The target was a Fis family transcriptional regulator from Burkholderiaceae, and the sequence modelled may be only one domain of it. The binder was a nanobody, a single antibody domain that makes contact mostly through three loops, CDR1, CDR2 and CDR3. Everything said here about structure and binding came from computed predictions; nothing was measured at the bench. Residues are numbered sequentially along each chain as shown, not by an antibody numbering scheme.

Target sequence: MVAACRASLPALSATIVPLSSPVSSMSRSSFRSASRRTSRKPRTREQLLPLPASKVRALSLEHHLALTALRGGHGSVEQMSVLLKVVYLVYFMAQAVHDPVDPGLLRTAEAALQCCGLRGHHQGCWTLSEADHDVLAQVLTLHDGQLGALPSFRYADGWARIHAFLASDAQSPLPDPADA

Starting nanobody: QVQLQESGGGLVQAGGSLRLSCAASGRISSNYYMGWFRQAPGKEREFVATINLSDGSTYYTDSVKGRFTISRDNAKNTVYLQMNSLKPDDTAVYYCAAYEYRLLKSLYSDIEYYWGQGTQVTVSS

Folding the sequences together gives this model.
Amino acid sequence: MVAACRASLPALSATIVPLSSPVSSMSRSSFRSASRRTSRKPRTREQLLPLPASKVRALSLEHHLALTALRGGHGSVEQMSVLLKVVYLVYFMAQAVHDPVDPGLLRTAEAALQCCGLRGHHQGCWTLSEADHDVLAQVLTLHDGQLGALPSFRYADGWARIHAFLASDAQSPLPDPADA
Amino acid sequence: QVQLQESGGGLVQAGGSLRLSCAASGRISSNYYMGWFRQAPGKEREFVATINLSDGSTYYTDSVKGRFTISRDNAKNTVYLQMNSLKPDDTAVYYCAAYEYRLLKSLYSDIEYYWGQGTQVTVSS
């Protein structure tokens, strides 16, 4: 049984600040509906390498701390936002390289965050059950692997796809269950 | 513009079952959820269960998983909450709600709800 009530919070040892890098903080990347699936401009050497190891570690720490905060009852809308974006980044980055990540895992993670968001909005309790925590931990582990292995332009493109999704009318970027 | 009519509440002994119904009138887009919230005396209204009207996906608060089932009758524009193995702690006014929720897009926005008037469920020991 998961308590749905607000937990009293002790003083936290660290302020959780979203460090998810806005590679999109560069010039106005186009949100115009111009679809560009072509790679006409050459990629730089930096873009073809993974993110620097220090940045990968910082992102991973941010993601896992957000999960811990939600599990411990110290979370807020910011931690929810971080984790949901990671779920969608896992999907976009896997799709870009045709990695068959289990879509059932990602849908389960999205559903866990749906419940967390509804509790947060209605009851002020931004919490996760132990089962939901374990699902999200698997997603974060997959993302850690992506950050360490995939070219950094894939990470930047993943963020561009999040922004495109936010501009659309779609409810989720994840595919519908194929065998519904 | 959307009106919700609840029915099915009542008094039941612990271990018993009830089925709540919520009929919606007016236009509800495919981006909507319909669901149930409950409020016990002296407590805040809490989420119970919801169903996505476009794909039928269901979500439950942990305390009711395995005991409550939300379902939808497409032909009647009605959602149901089947409540089994009822406990005294389930005693509350149950409210039907209709709302649009786009998880990431709604995260920093207040959700605007259409509410029913509520139906009392009382579970005696």

The site on the target was built mainly from helices. One stretch presented Val77, Met80, Ser81, Leu84, Lys85 and Tyr88; another presented Leu113, Gln114, Gly117, Leu118, Arg119, His121 and His122, with Gln123 at its end; a third supplied Ile162, Phe165 and Leu166. Loops at the edges added residues such as Val17 and Leu19 on one side and Ser168 to Gln171 on the other. It was a mixed surface, greasy along the helices, with polar side chains and exposed backbone between. In the starting model the binder's CDR3 covered most of it: Leu103, Leu104 and Leu107 lay against the nonpolar helix faces, while Lys105 hydrogen-bonded to the target's backbone. CDR1, CDR2 and two framework phenylalanines, Phe37 and Phe47, filled in around Gln114, Leu118 and His122.

The first trial tested p.Leu103Trp, in the middle of CDR3. The leucine packed against the target's Leu84 and Gln114, and the replacement offered a much larger aromatic side chain. With p.Leu103Trp, the predicted association of this binder with the target seemed to deteriorate, and the starting design remained the running best. The model did not settle on a trustworthy placement for the tryptophan, so there were no new contacts to read. Its bulk may have been too much for the space beside Leu84 and Gln114.

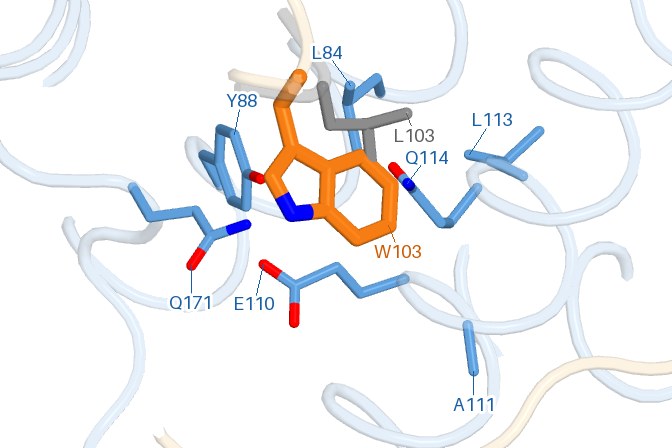
Close-up of p.Leu103Trp, with the old side chain in gray, the new one in orange and target residues including Leu84, Tyr88 and Gln114 in blue. Dashes in these pictures mark polar contacts in a single prediction; the text counts only contacts that most of the models share.

The next trial paired p.Leu103Val with p.Lys105Phe. Leu103 had the contacts just described. Lys105, also in CDR3, packed on the target's Phe165 and Leu166, and its side chain hydrogen-bonded to the backbone of Phe165, Ser168 and Ala170. Introducing the two replacements into the binder decreased its predicted affinity for the target, and neither was kept. No reliable pose emerged for either new side chain. Phenylalanine cannot make the hydrogen bonds that lysine made, which may have contributed, but the trial could not separate the two changes.

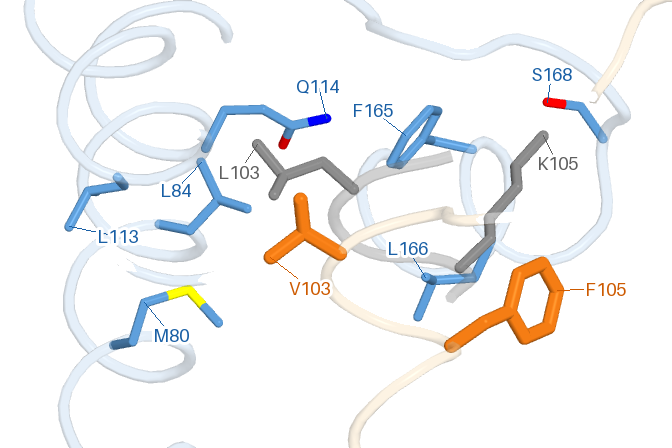
Close-up of p.Leu103Val and p.Lys105Phe, with target residues including Leu84, Gln114, Phe165 and Ser168.

Attention then moved to CDR2 and the far end of CDR3, with p.Tyr59Leu and p.Asp110Pro. Tyr59 packed on the target's Ala111, Gln114 and Cys115; the binder's Asp110 had no steady contact. Provided both replacements were present, the binder's hold on the target was predicted to tighten, and the pair was carried forward into a new running best. Leu59 now packed on Leu118 and Arg119, while Pro110 still touched nothing steadily. A nonpolar side chain plausibly suits Leu118, but any share owed to the proline was not visible in the contacts.

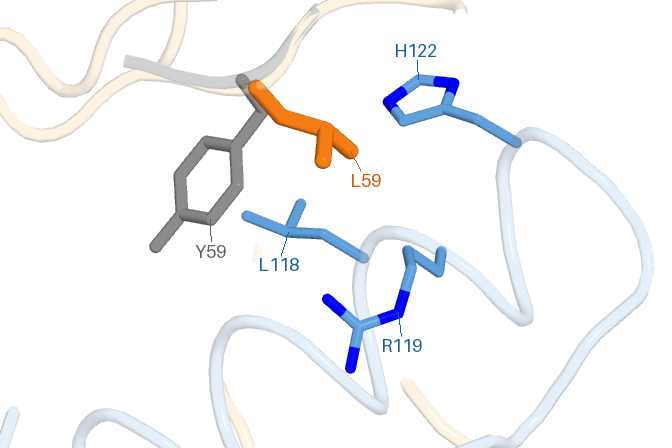
Close-up of p.Tyr59Leu, with the earlier binder laid onto the new pose and the target's Leu118, Arg119 and His122 drawn.

The following trial changed two more CDR3 positions, with p.Tyr99Asp and p.Ile111Thr. In the running best, Tyr99 packed on the target's His122 and hydrogen-bonded to it, and Ile111 packed on His121. Predicted affinity after the two replacements stood far below that of the running best, which was left as it was. Neither new residue could be placed with confidence. Both replacements were smaller and more polar, so lost packing against the two histidines is a reasonable suspicion, though not one that can be assigned to either position.

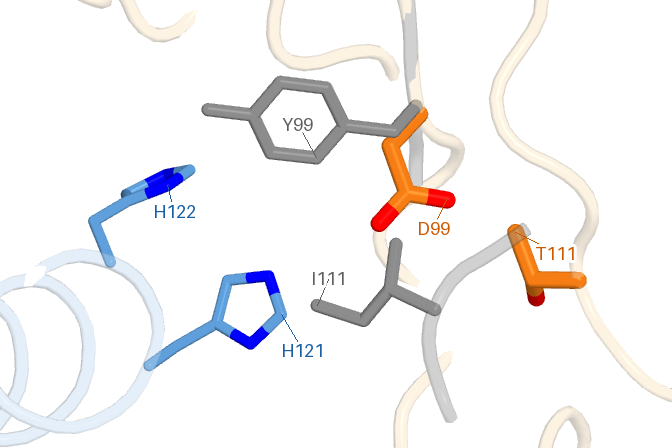
Close-up of p.Tyr99Asp and p.Ile111Thr, with the variant laid onto the earlier design's pose and the target's His121 and His122 drawn.

CDR3 was altered again with p.Leu107Arg and p.Tyr113Gly. Leu107 packed on the target's Val77, Met80 and Ser81, and Tyr113, near the end of the loop, packed on His122. With these replacements, the predicted association of this binder with the target seemed to deteriorate severely, and both were dropped. The prediction gave no dependable position for either one. Arginine would bring a positive charge to a largely nonpolar patch, and glycine has no side chain to pack with; either change, or both, could have been responsible.

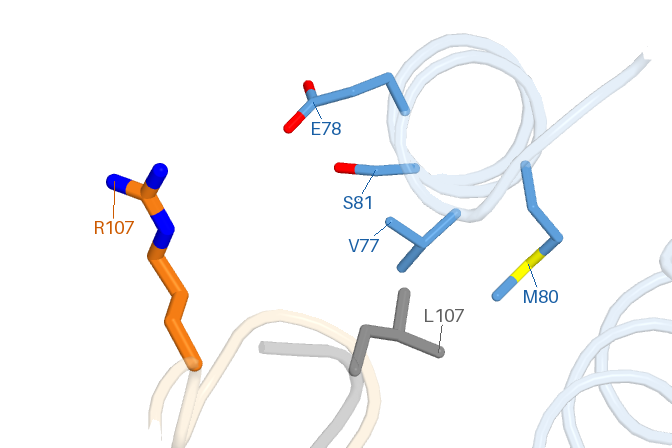
Close-up of p.Leu107Arg, with the variant laid onto the earlier design's pose and the target's Val77, Glu78, Met80 and Ser81 drawn.

Position 103 came up again, this time alone, as p.Leu103Ala. In the running best, Leu103 packed on the target's Leu84, Glu110 and Gln114. Introducing p.Leu103Ala into the binder greatly increased its predicted affinity for the target, and the alanine was carried forward. Ala103 packed on Met80 and Gln114, and its backbone hydrogen-bonded to Gln114. Elsewhere, Leu59 gained packing on His122 and Gln123, and the backbone of Tyr60 gained a hydrogen bond to Gln123. In exchange, Thr61 lost its hydrogen bond to Gln123, and Leu107 lost its packing on Met80 and Ser81. The likeliest reading is that a smaller side chain let this part of the loop sit better against the helices.

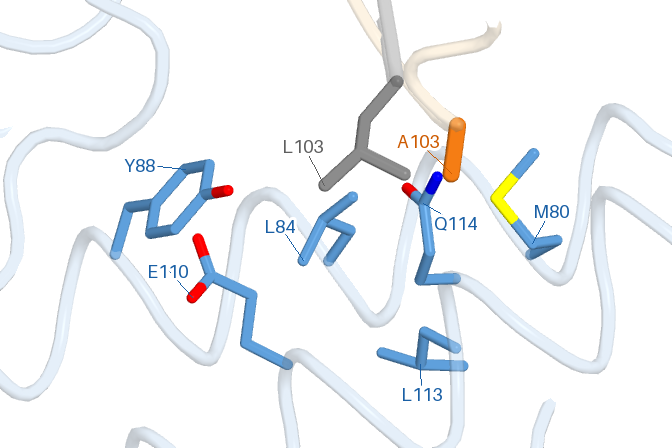
Close-up of p.Leu103Ala, with target residues including Met80, Leu84, Glu110 and Gln114.

One CDR2 and one CDR3 replacement followed together, p.Thr58Met and p.Leu104Phe. Thr58 had no steady contact with the target, whereas Leu104 packed on Ser81, Leu84, Lys85, Tyr88 and Leu166. Provided both replacements were present, the binder's hold on the target was predicted to tighten, and both were carried forward. Phe104 kept most of the old contacts, gave up Ser81, and reached Ile162 and Phe165. Nearby, Leu107 regained Ser81 but lost Val77, and Tyr108 gained a hydrogen bond to Lys85. The larger aromatic ring probably covered more of this nonpolar pocket; Met58 still made no steady contact, so its part is unexplained.

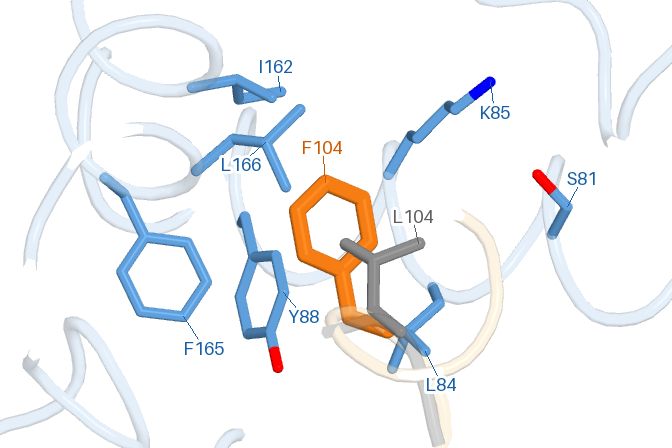
Close-up of p.Leu104Phe, with target residues including Leu84, Lys85, Tyr88, Ile162, Phe165 and Leu166.

The trial after that joined p.Asn31Leu in CDR1 to p.Tyr101Val in CDR3. Asn31 packed on the target's Gln171 and hydrogen-bonded to it. Tyr101 packed on Gln114, Gly117, Leu118 and His121; its backbone hydrogen-bonded to Gln114 and its side chain to the backbone of Gly117. Predicted affinity after the two replacements stood far below that of the running best, which did not change. Neither new side chain had a pose worth interpreting. Leucine and valine side chains cannot hydrogen-bond, so polar contacts were probably lost at both places, in proportions the trial could not reveal.

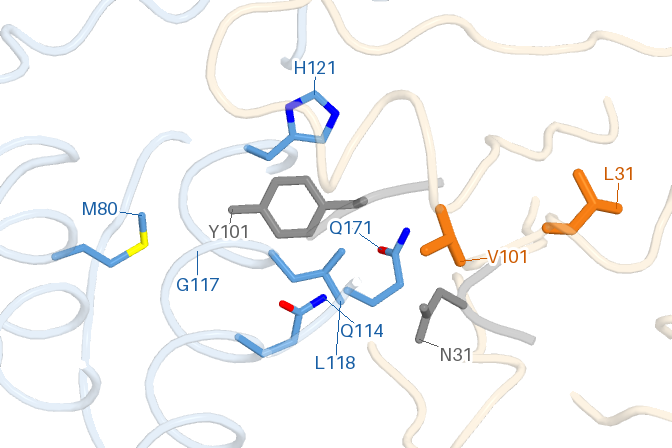
Close-up of p.Tyr101Val and p.Asn31Leu, with the variant laid onto the earlier design's pose and target residues including Gln114, Gly117, His121 and Gln171.

A single replacement, p.Glu100Leu, came next. Glu100 sits in CDR3 between two tyrosines, and it made only a marginal contact with the target's Gln171. With p.Glu100Leu, the predicted association of this binder with the target seemed to hold, about level with before, and glutamate was retained. Leu100 grazed the same glutamine just as lightly. A side chain so little engaged with the target probably had little to lose or gain there.

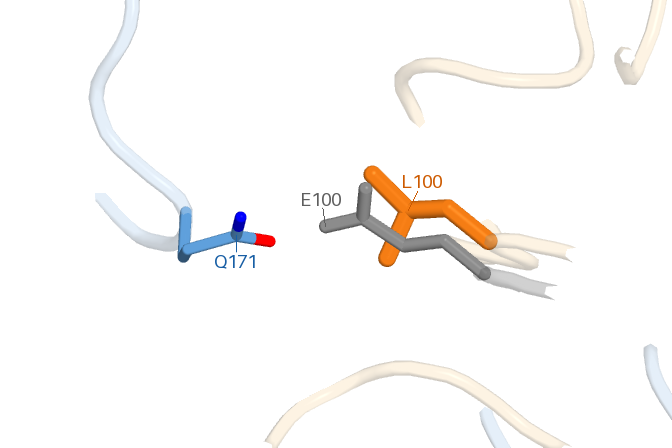
Close-up of p.Glu100Leu, with the target's Gln171.

The trial that followed combined p.Tyr99Thr with p.Tyr108Leu. Tyr99 still packed on and hydrogen-bonded to the target's His122. Tyr108, further along CDR3, packed on Leu19 and Leu166 and hydrogen-bonded to Lys85. Introducing both replacements into the binder strongly decreased its predicted affinity for the target, and the running best stood. The new side chains had no well-defined placement. Each replacement removed an aromatic ring, and this may have cost packing at both positions; which loss mattered more remained open.

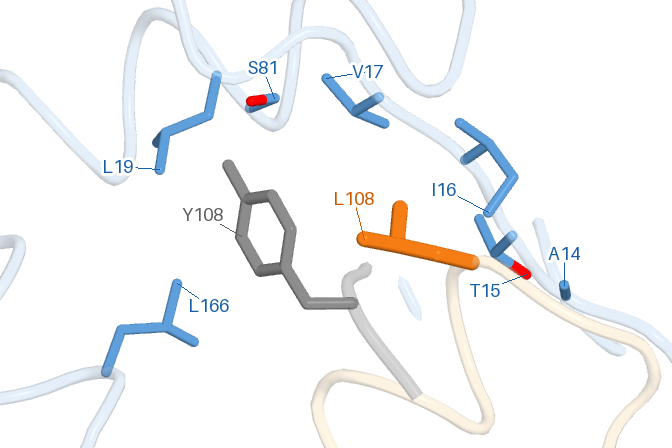
Close-up of p.Tyr108Leu, with the variant laid onto the earlier design's pose and target residues including Val17, Leu19, Ser81 and Leu166.

The same leucine at position 108 then appeared beside a different partner, p.Tyr101Arg. Tyr101 and Tyr108 had the contacts already described for the running best. Provided p.Tyr101Arg and p.Tyr108Leu were both present, the binder's hold on the target was predicted to loosen greatly, and neither was adopted. Again, neither residue was modelled firmly enough to show what it touched. Arginine is charged and lacks the aromatic ring, so it may be a poor stand-in for a tyrosine that packed beside Leu118, but p.Tyr108Leu may equally have done harm.

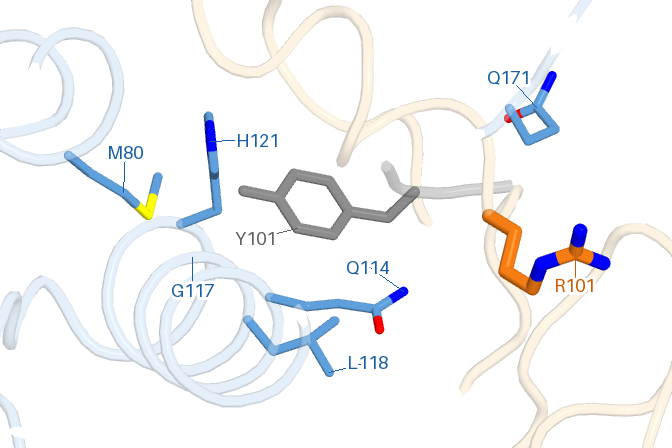
Close-up of p.Tyr101Arg, with target residues including Gln114, Gly117, Leu118, His121 and Gln171.

Next came p.Arg102Lys, a change that kept the positive charge. In the starting model Arg102 had formed a salt bridge with the target's Asp169, but in the running best it only brushed Gln114 and Gln171. Predicted affinity after p.Arg102Lys stood about level with that of the running best, and the arginine was kept. Lys102 made only a light contact with Gln114. The similar charge and the weak engagement of both side chains fit the small effect.

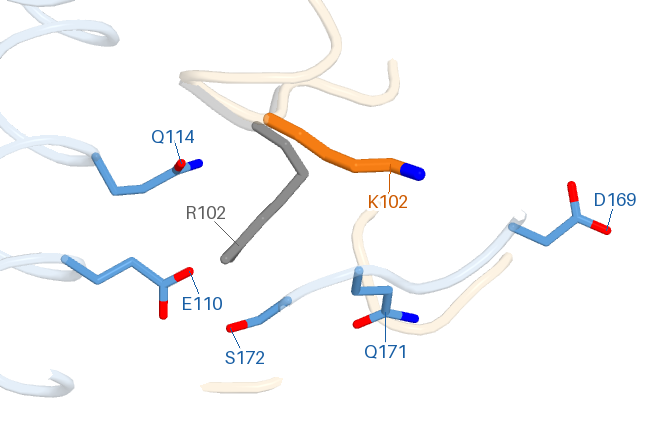
Close-up of p.Arg102Lys, with target residues including Glu110, Gln114, Asp169 and Gln171.

Two CDR3 positions were revisited together with p.Ala103His and p.Leu107Ser. Ala103 packed on the target's Met80 and Gln114 and hydrogen-bonded to Gln114 through its backbone; Leu107 packed on Val17 and Ser81. With these replacements, the predicted association of this binder with the target seemed to deteriorate badly, and neither was kept. His103 did find partners, packing on Leu84, Glu110 and Gln114 and hydrogen-bonding to Tyr88, but Ser107 made only faint contact with Val77 and Met80. The whole pose shifted: Leu59 lost Gln123, Phe104 lost Ile162, and Tyr108 lost its hydrogen bond to Lys85. Histidine's extra size may have displaced the loop, with the loss of leucine's nonpolar packing as a possible second cause.

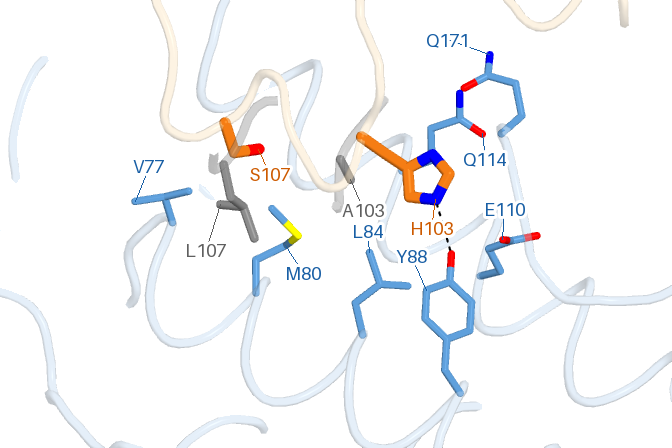
Close-up of p.Ala103His and p.Leu107Ser, with target residues including Val77, Met80, Leu84, Tyr88 and Gln114.

A finer test of position 99 was p.Tyr99Phe, which keeps the ring and removes only the hydroxyl. The tyrosine was still packing on the target's His122 and hydrogen-bonding to it. Introducing p.Tyr99Phe into the binder strongly decreased its predicted affinity for the target, so tyrosine stayed. Phe99 packed on Leu118 and His122 but had no hydrogen bond. Leu59 lost its packing on His122 and Gln123, and the backbone of Tyr60 lost its hydrogen bond to Gln123. New contacts from Phe47 and Thr61 to Gln123, and from Tyr113 to His122, did not make up the difference. Since this was the only change, the missing hydroxyl is the probable root of the loss.

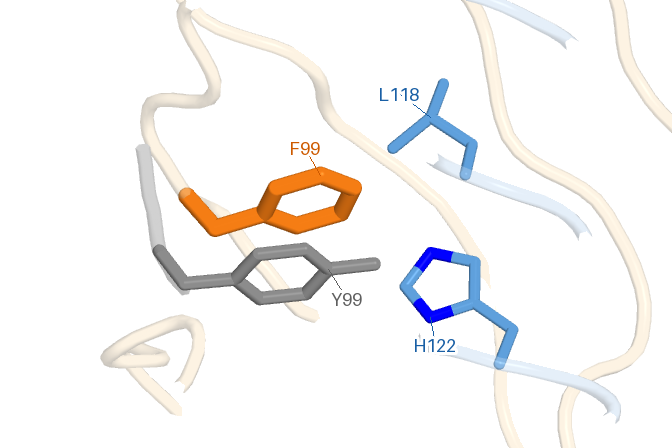
Close-up of p.Tyr99Phe, with the target's Leu118 and His122.

The next trial made p.Ser106Asn, another polar replacement in CDR3. Ser106 had only a slight contact with the target's Thr15. Provided p.Ser106Asn was present, the binder's hold on the target was predicted to stay about the same, and serine was retained. Asn106 touched Thr15 just as lightly, though Asn31 no longer packed on Gln171. Swapping one polar side chain for another at a lightly used position plausibly changed little.

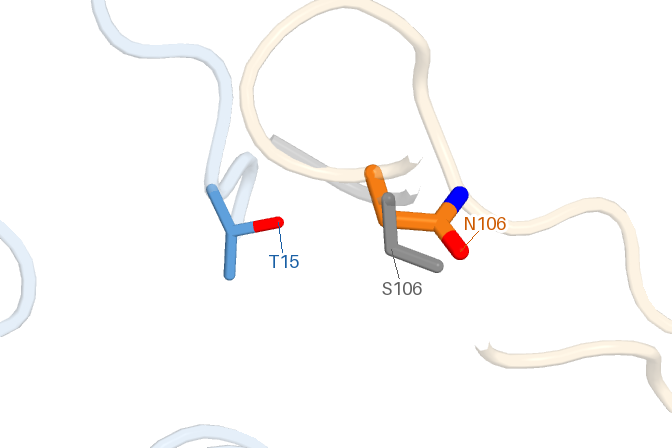
Close-up of p.Ser106Asn, with the target's Thr15.

One more trial joined p.Ala103Leu, which restored the original residue at that position, to p.Lys105Arg. Ala103 had its contacts with the target's Met80 and Gln114, and Lys105 packed on Phe165 and Leu166 while hydrogen-bonding to the backbone of Phe165, Ser168 and Ala170. Predicted affinity after the two replacements stood far below that of the running best, and both were rejected. Leu103 packed on Leu84, Leu113 and Gln114. Arg105 hydrogen-bonded to the backbone of Phe165, Leu166 and Ser168, but no longer packed on Phe165 and Leu166. The pose shifted, and Leu59 and the backbone of Tyr60 lost their contacts with His122 and Gln123. The larger side chain at 103 may have pushed the loop out of place, although the arginine could have added to the effect.

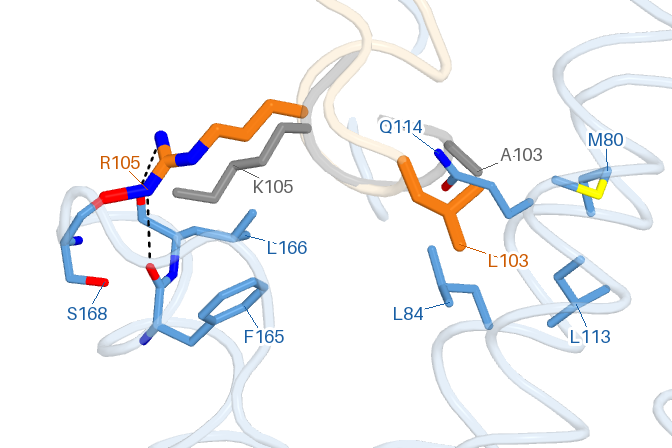
Close-up of p.Lys105Arg and p.Ala103Leu, with target residues including Met80, Leu84, Gln114, Phe165 and Ser168.

That left the running best as the overall best. It carried p.Thr58Met, p.Tyr59Leu, p.Leu103Ala, p.Leu104Phe and p.Asp110Pro, and its predicted binding was far better than that of the starting design. Its interface was modelled with confidence, though whether it binds in reality is unknown.

Final nanobody: QVQLQESGGGLVQAGGSLRLSCAASGRISSNYYMGWFRQAPGKEREFVATINLSDGSMLYTDSVKGRFTISRDNAKNTVYLQMNSLKPDDTAVYYCAAYEYRAFKSLYSPIEYYWGQGTQVTVSS

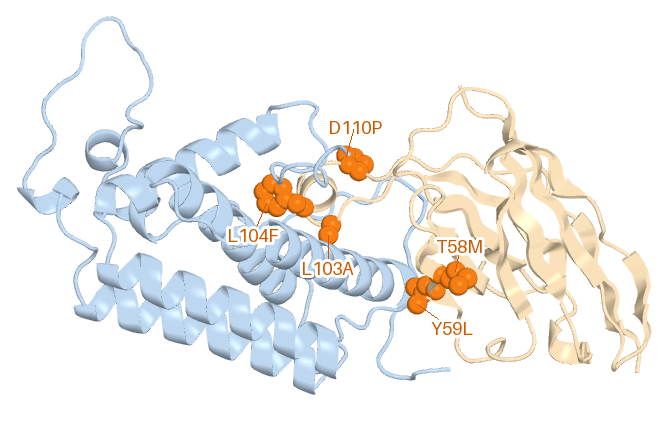
The whole final complex, with the target in pale blue, the binder in pale orange and the side chains that differ from the starting design as orange spheres.

For this target, the predictions favored a CDR3 that combined close nonpolar packing with well-placed polar groups. The clearest lessons came from positions changed alone. At 103 a small residue was favored: alanine was far better than leucine, and tryptophan was worse than leucine. Valine, histidine and a return to leucine also fared badly, though each came with a partner. At 99 the predictions favored tyrosine with its hydroxyl intact, facing His122, since even phenylalanine was far worse.

Other positions carry more doubt, because their replacements were tested in pairs. Phenylalanine at 104 looked well suited to the pocket around Leu84, Tyr88, Ile162, Phe165 and Leu166, and leucine at 59 to the surface near Leu118 and His122. Tyrosines at 101 and 108, lysine at 105 and a nonpolar leucine at 107 all seemed worth keeping, as every trial that replaced them did worse. Asn31, Ile111 and Tyr113 deserve the same caution on thinner evidence. Positions 100, 102 and 106 tolerated the single changes tried and offered little gain. What the predictions most advise against is bulk at 103, loss of the hydroxyl at 99 and, less certainly, charged or polar side chains at 107, where the target is largely nonpolar.